Student: How does a binder grip strands whose exposed hydrophobic side chains are interspersed with acids, histidines and lysine? That is the problem posed by this site on sporulation protein YabP from Halobacteroidaceae.

The target sequence is: MEDNKEQKLTLSNREYLELTGVTEVINFTEDAILLESNLGNLTISGENLHVKHLDLENSQLVVTGYVTELKYNQEGKAENFIKRLFK

The starting design, a 94-residue minibinder, is: GLYEFREYKAKNKEELLEALEEAREESKEFPEENPGNALLVAVSLEKLKVYRFFQPPLPSDFEFPNSPNDYGIDNPTEEQIDEVFDKLIEYVKQ

Backbone model:
Amino acid sequence: MEDNKEQKLTLSNREYLELTGVTEVINFTEDAILLESNLGNLTISGENLHVKHLDLENSQLVVTGYVTELKYNQEGKAENFIKRLFK
Amino acid sequence: GLYEFREYKAKNKEELLEALEEAREESKEFPEENPGNALLVAVSLEKLKVYRFFQPPLPSDFEFPNSPNDYGIDNPTEEQIDEVFDKLIEYVKQ
């Protein structure tokens, strides 16, 4: 409850992802979701990604779709990844 | 594309309400070109932000969670869009 730095990530069958500690959504496309979290920027890569639930008051995100990569990015690399999504 | 993502930032509650009205009107325009898609709208009073997600329909075996600050609707009508935004506006005004 006071552990704002706590983050739980649960991936079921690589097609259902629950994540806490989400502070901001940077971008969303069918194959990538870019997030800010309490433990750094995170990229969720996959196919047919959908946001099912986003509760910013409780820092919760639920995503469905086939997940291929979960990556905590260095700050500069996350910025470059965002530029690639806008091509 | 069938995917659309928009973030609306505000500096205060008045601007947040204006952002919700902008999001309402945009939500009615995009579904006419892409019928059958789902709309998810989330608002944060603490962060003064609105997020709007337009995406293909979710699988039928998943239910959208409903809370006072986020709503999801598969293939919404304009009346359903108005209902969602009216509820979000009530949430912000409280």

Tutor: It has to cover the greasy surface while leaving polar groups access to partners or water. At the start, binder strand residues F5, Y51 and F53 together cover target V25, F28, V51, L54 and L56, while binder loops reach target H50, K52 and E57. All structures and outcomes here are computed, with no binding measurements behind them.

Student: What does Y3Q/P57A do in the first trial?

Tutor: It makes binding far less likely, by the model, and no reliable complex emerges. Binder loop residue Y3 normally rests against target F28, T29 and E30 and hydrogen-bonds to the backbone of target L49, whereas binder P57 only grazes target H50. Losing the aromatic ring seems the likelier cause, though the substitutions are not separated. The start remains the working design.

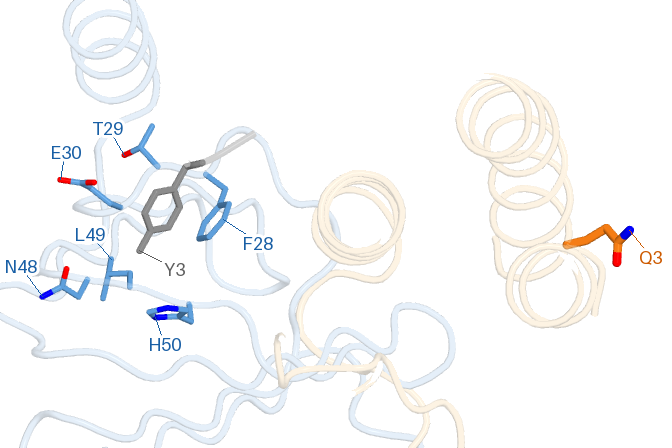
Y3Q is overlaid on the earlier pose near target F28, T29, E30 and L49, with the old side chain gray, the new one orange and target residues blue. Only one of the repeated predictions is pictured each time, with dashes for its possible hydrogen bonds; only those that persist from model to model count as bonds in the text.

Student: What about E46K?

Tutor: It is predicted to strengthen binding and is carried forward. The old loop glutamate sits near target E57, acid beside acid. With lysine, this position makes a backbone hydrogen bond to that residue. Relief of repulsion plausibly outweighs the lost packing between binder S44 and target L56.

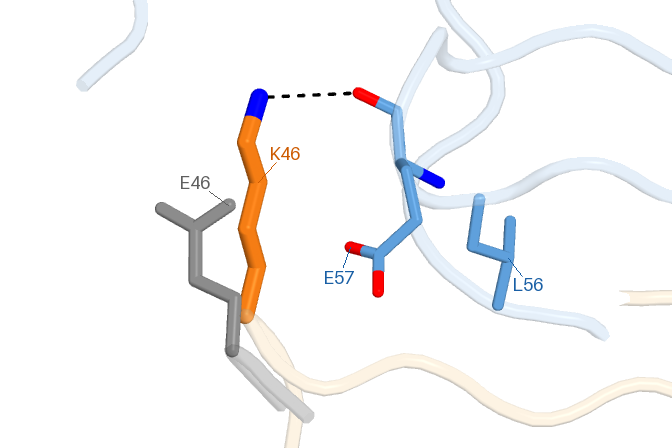
E46K is shown with target L56 and E57.

Student: How does R52N/F54L compare with that?

Tutor: It scores far below, and the model cannot place the binder with confidence. Neither original residue touches the target consistently, so contacts do not explain this. Both share a strand with binder Y51 and F53 and might help support it.

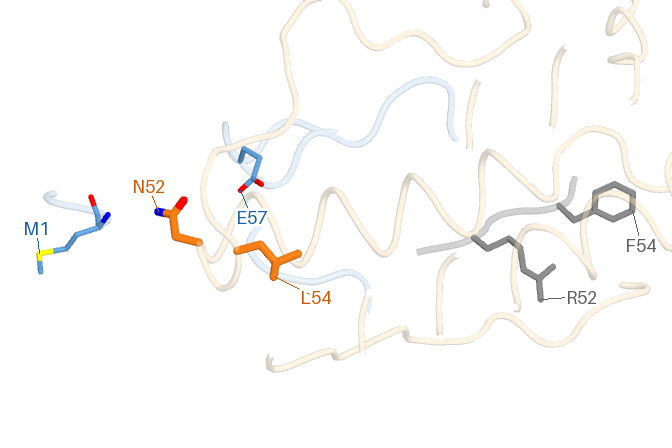
R52N/F54L is overlaid on the earlier pose, with target M1 and E57.

Student: And K47Y?

Tutor: The modelled interaction gets much weaker. Binder K47 lies in a loop against target T23, and with tyrosine there is no trustworthy arrangement to inspect. A rigid, neutral ring may suit this acidic neighbourhood less than a flexible, positive chain.

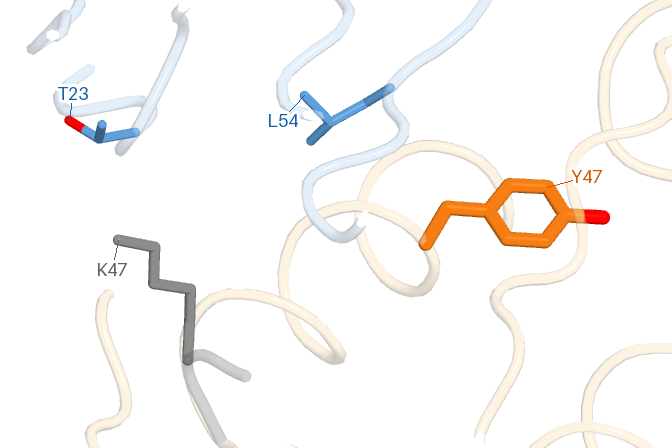
K47Y is overlaid on the earlier pose, with target T23 and L54.

Student: What comes of F30Y/P31F/L58E?

Tutor: The combination is predicted to be beneficial and joins the working design. Binder positions 30 and 31 are helical and make no lasting target contact before or after. In the loop, leucine 58 touches target H50 and K52, while its replacement touches H50 and T64. Glutamate seems suited to that polar patch, but the helix substitutions could also contribute.

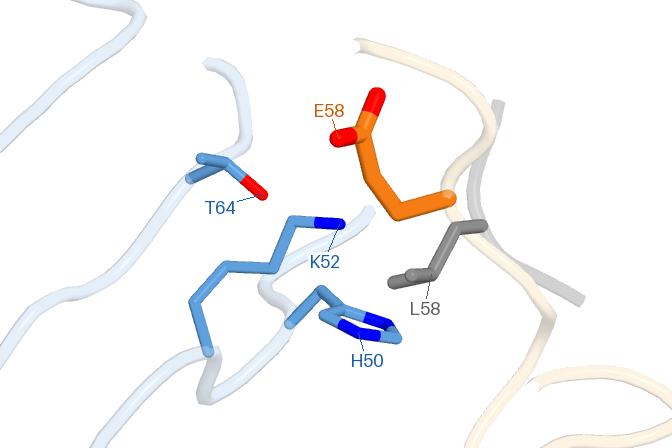
L58E is shown with target H50, K52 and T64.

Student: What if that position then changes by E58T?

Tutor: The variant is less likely to bind, by the model, so glutamate stays. Threonine keeps contact with target H50 but trades T64 for K52. The longer reach or the negative charge of glutamate probably matters here.

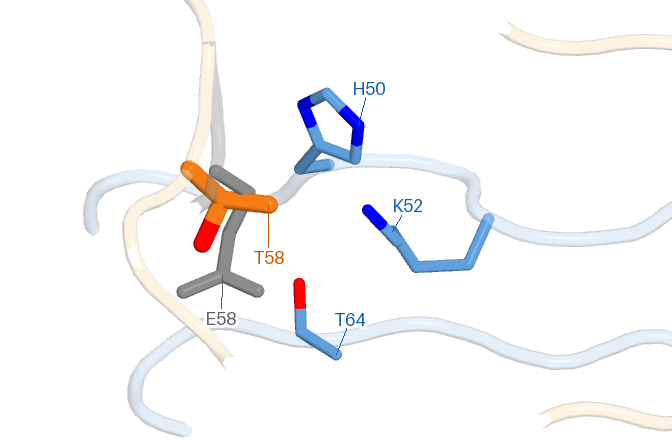
E58T is shown with target H50, K52 and T64.

Student: How does the trial of Q55E/P56E/F64S go?

Tutor: It is predicted to weaken binding greatly. Binder strand position 55 keeps its hydrogen bond to the backbone of target V51, and loop position 56 keeps its backbone bond to target H50. However, binder loop residue F64 covers target K52, H53 and V62, whereas serine merely brushes Y16 and K52. Binder Y51 also leaves target V25. Lost packing is one suspect, and crowding new acids near binder E58 is another.

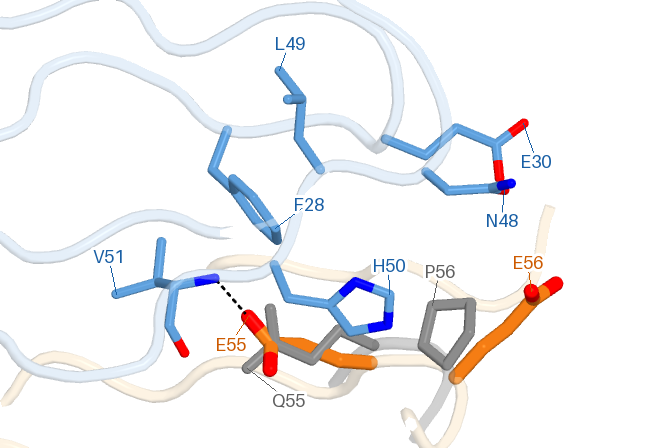
Q55E/P56E is shown with target F28, E30, H50 and V51.

Student: What does K47Q do?

Tutor: It scores below the working design. Lysine lies against target T23 and hydrogen-bonds to its backbone, while glutamine turns to target L56. Binder Y51 also gives up target E24 for a bond to the backbone of target V25. Both neutral replacements at position 47 fare worse, which suggests that the charge is useful.

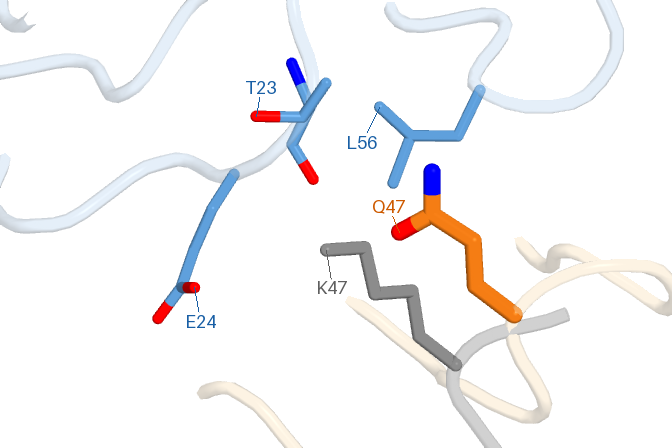
K47Q is shown with target T23, E24 and L56.

Student: And K46S, next door?

Tutor: That is predicted to be strongly deleterious. Binder K46 packs against target E57 and hydrogen-bonds with it, while serine holds no persistent contact. The binder shifts, and its K47 and Y51 lose their bonds to target T23 and E24, respectively. This lysine may therefore help position a whole edge of the interface.

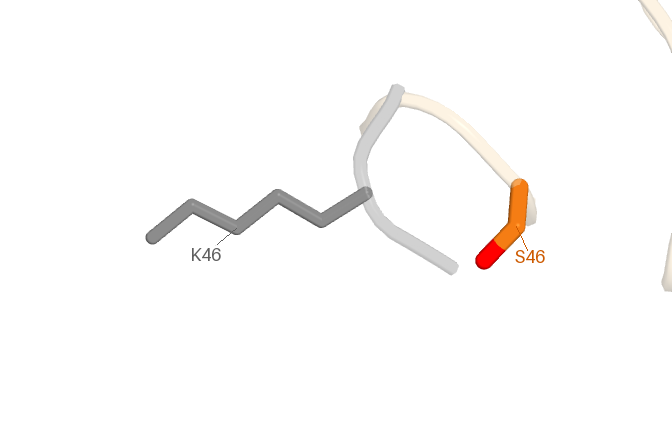
The binder's K46S substitution is shown close up.

Student: What happens with K47Y/Y51Q/N69Y?

Tutor: By the model, binding becomes far less likely, and no convincing complex forms. The substitutions remove the lysine that bonds to target T23, the ring covering target E24, V25, L54 and L56, and the loop asparagine that bonds to target D55. K47Y is already very damaging alone, so this trial says little about the other two.

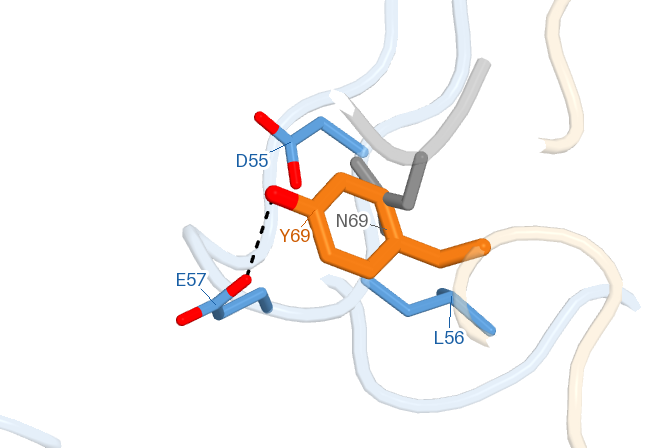
N69Y is shown with target D55, L56 and E57.

Student: How does F62N fare?

Tutor: The modelled interaction gets weaker. The binder's loop phenylalanine leans on target Y16. Asparagine retains that contact, adds target T64 and makes a backbone hydrogen bond to target K52. Those gains do not explain the decline, though a small amide may be a poor substitute for aromatic packing.

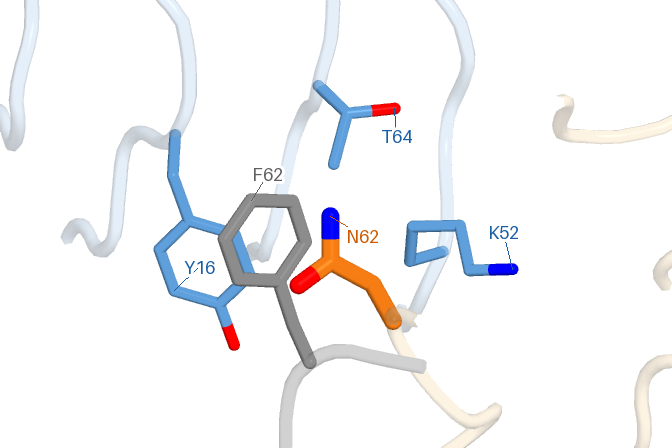
F62N is shown with target Y16, K52 and T64.

Student: What about Y51R?

Tutor: It scores far below the working design, leaving the binder's placement uncertain. This strand tyrosine hydrogen-bonds to target E24 while covering target V25, L54 and L56. Arginine could in principle pair with the acid, but presumably cannot replace the ring over those hydrophobic side chains.

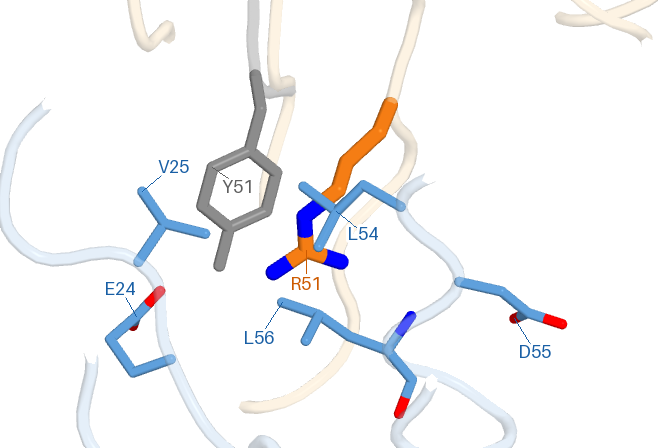
Y51R is overlaid on the earlier pose, with target E24, V25, L54 and L56.

Student: What is the result of Y8K/E63I?

Tutor: The pair is predicted to strengthen binding, and both are kept. Binder strand position 8 has no stable target contact either way, and loop position 63 goes from skimming target Y16 to having none. Elsewhere, binder L40, S44 and K47 gain packing against target K52, L56 and E24, respectively. The effect looks indirect and cannot be assigned to either substitution.

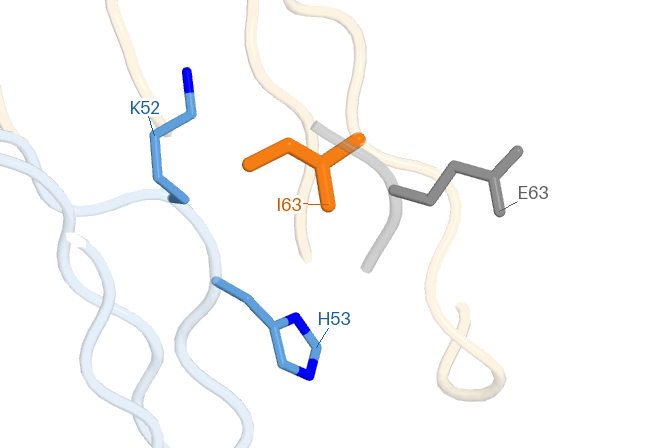
E63I is shown with target K52 and H53, the old binder overlaid on the new pose.

Student: And the trial of F5V?

Tutor: It is predicted to be deleterious. From the binder's first strand, phenylalanine spans target V25, N27 and F28, but valine no longer reaches V25. Binder Y3 also loses its bond to target L49, and binder K47 leaves target E24. Valine suits strands well, yet appears too small for this spot.

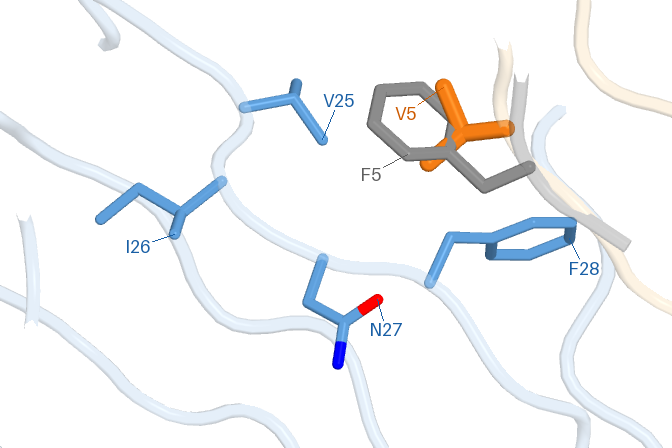
F5V is shown with target V25, I26, N27 and F28.

Student: What does adding a hydroxyl through F53Y do?

Tutor: It makes binding less likely, by the model. Binder F53 sits on the hydrophobic cluster of target V25, F28, V51 and L54. Tyrosine gains hydrogen bonds to the backbone of target T29 and E30 but abandons V25 and L54, while binder Y3 loses its hold on target F28, T29 and L49. Satisfying the hydroxyl apparently costs more than it returns.

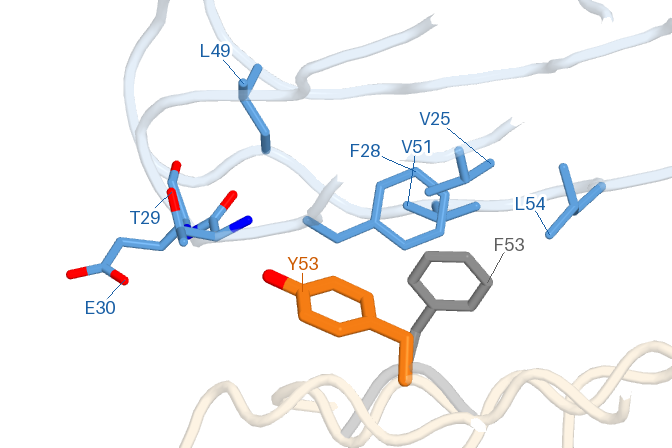
F53Y is shown with target V25, F28, T29, E30, V51 and L54.

Student: How about Y3W?

Tutor: The modelled interaction gets stronger, and tryptophan enters the working design. It preserves the packing against target F28, T29 and E30 and the bond to the backbone of target L49, and extends to target N48. Binder E58 also gains a backbone bond to target K52. The indole plausibly helps by offering more surface while still donating a hydrogen bond.

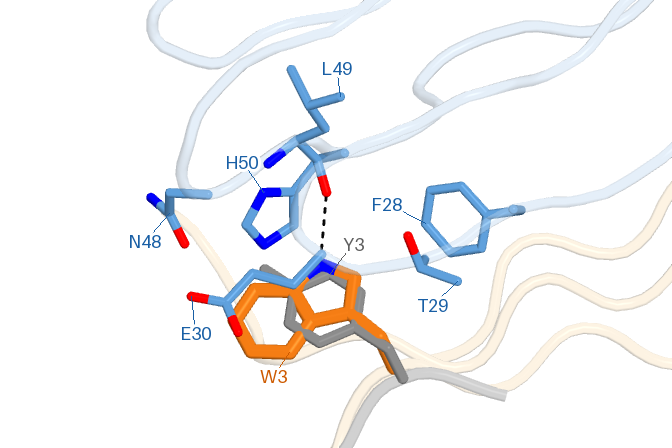
Y3W is shown with target F28, T29, E30, N48 and L49.

Student: What follows from W3Q/K46R/K49Y?

Tutor: Predicted binding weakens sharply, with no dependable docking. The binder gives up its tryptophan on target F28, its loop lysine on target E57, and the salt bridge from its strand residue K49 to target E24. Both variants with glutamine at position 3 fare badly, but neither isolates it.

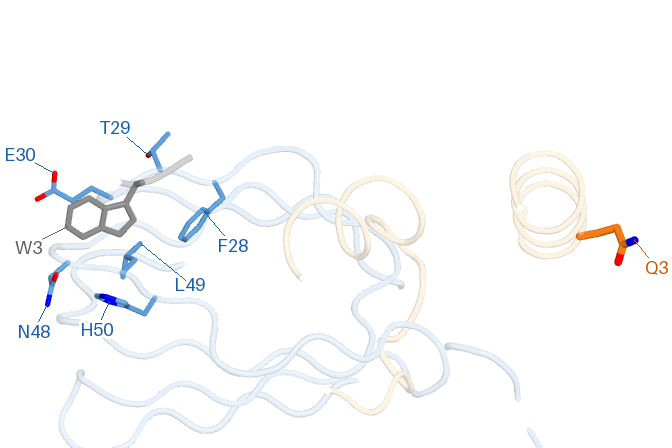
W3Q is overlaid on the earlier pose, with target F28, T29, E30 and L49.

Student: And E58Y?

Tutor: It scores below the working design. Binder E58 now hydrogen-bonds to target H50 and T64 and makes both a backbone bond and a salt bridge with target K52. Tyrosine stays against H50 and bonds to the backbone of target V51, but loses that network. As with threonine, a neutral side chain seems a poorer match.

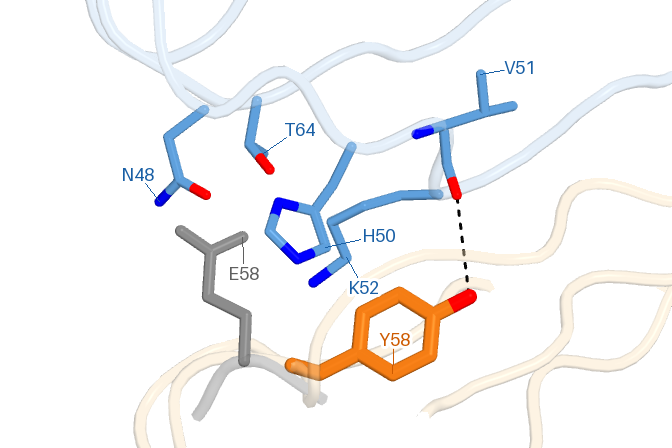
E58Y is shown with target H50, V51, K52 and T64.

Student: Which design comes out best overall?

Tutor: The one carrying Y3W/Y8K/F30Y/P31F/E46K/L58E/E63I, which scores far above the start and has a confidently predicted interface.

Its sequence is: GLWEFREKKAKNKEELLEALEEAREESKEYFEENPGNALLVAVSLKKLKVYRFFQPPEPSDFIFPNSPNDYGIDNPTEEQIDEVFDKLIEYVKQ

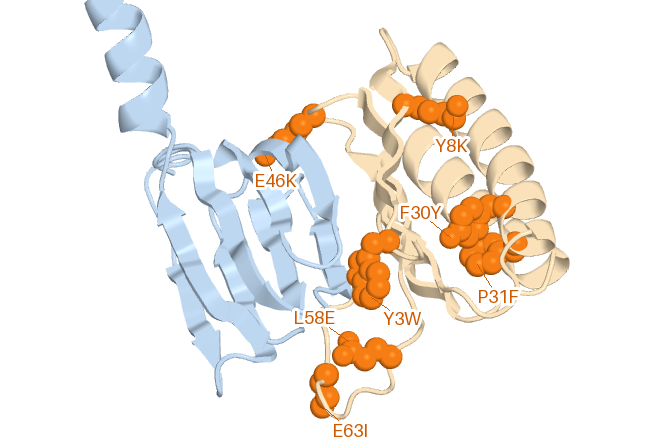
The final complex shows the target in pale blue and the binder in pale orange, with side chains that differ from the start as orange spheres.

Student: So what does this target want from a binder?

Tutor: The predictions favor aromatic cover for target V25, F28, V51, L54 and L56. That means phenylalanine at binder positions 5 and 53, and tyrosine at 51, where the hydroxyl can reach target E24. Beside them, binder position 3 does best with tryptophan, a broad ring that also donates a hydrogen bond. Phenylalanine is favored at binder position 62 and, less certainly, at 64.

Around that centre, they favor complementary charge: lysines at binder positions 46 and 47, near target E57 and E24, and glutamate at 58, among target H50, K52 and T64. Binder K49 also pairs with target E24, though it is never changed alone.

They disfavor an acid at binder position 46, smaller or charged replacements for the interface rings, and a hydroxyl at 53, whose new hydrogen bonds come at the expense of packing. They also argue for caution with binder R52 and F54, since residues without steady target contacts may still support the binding face.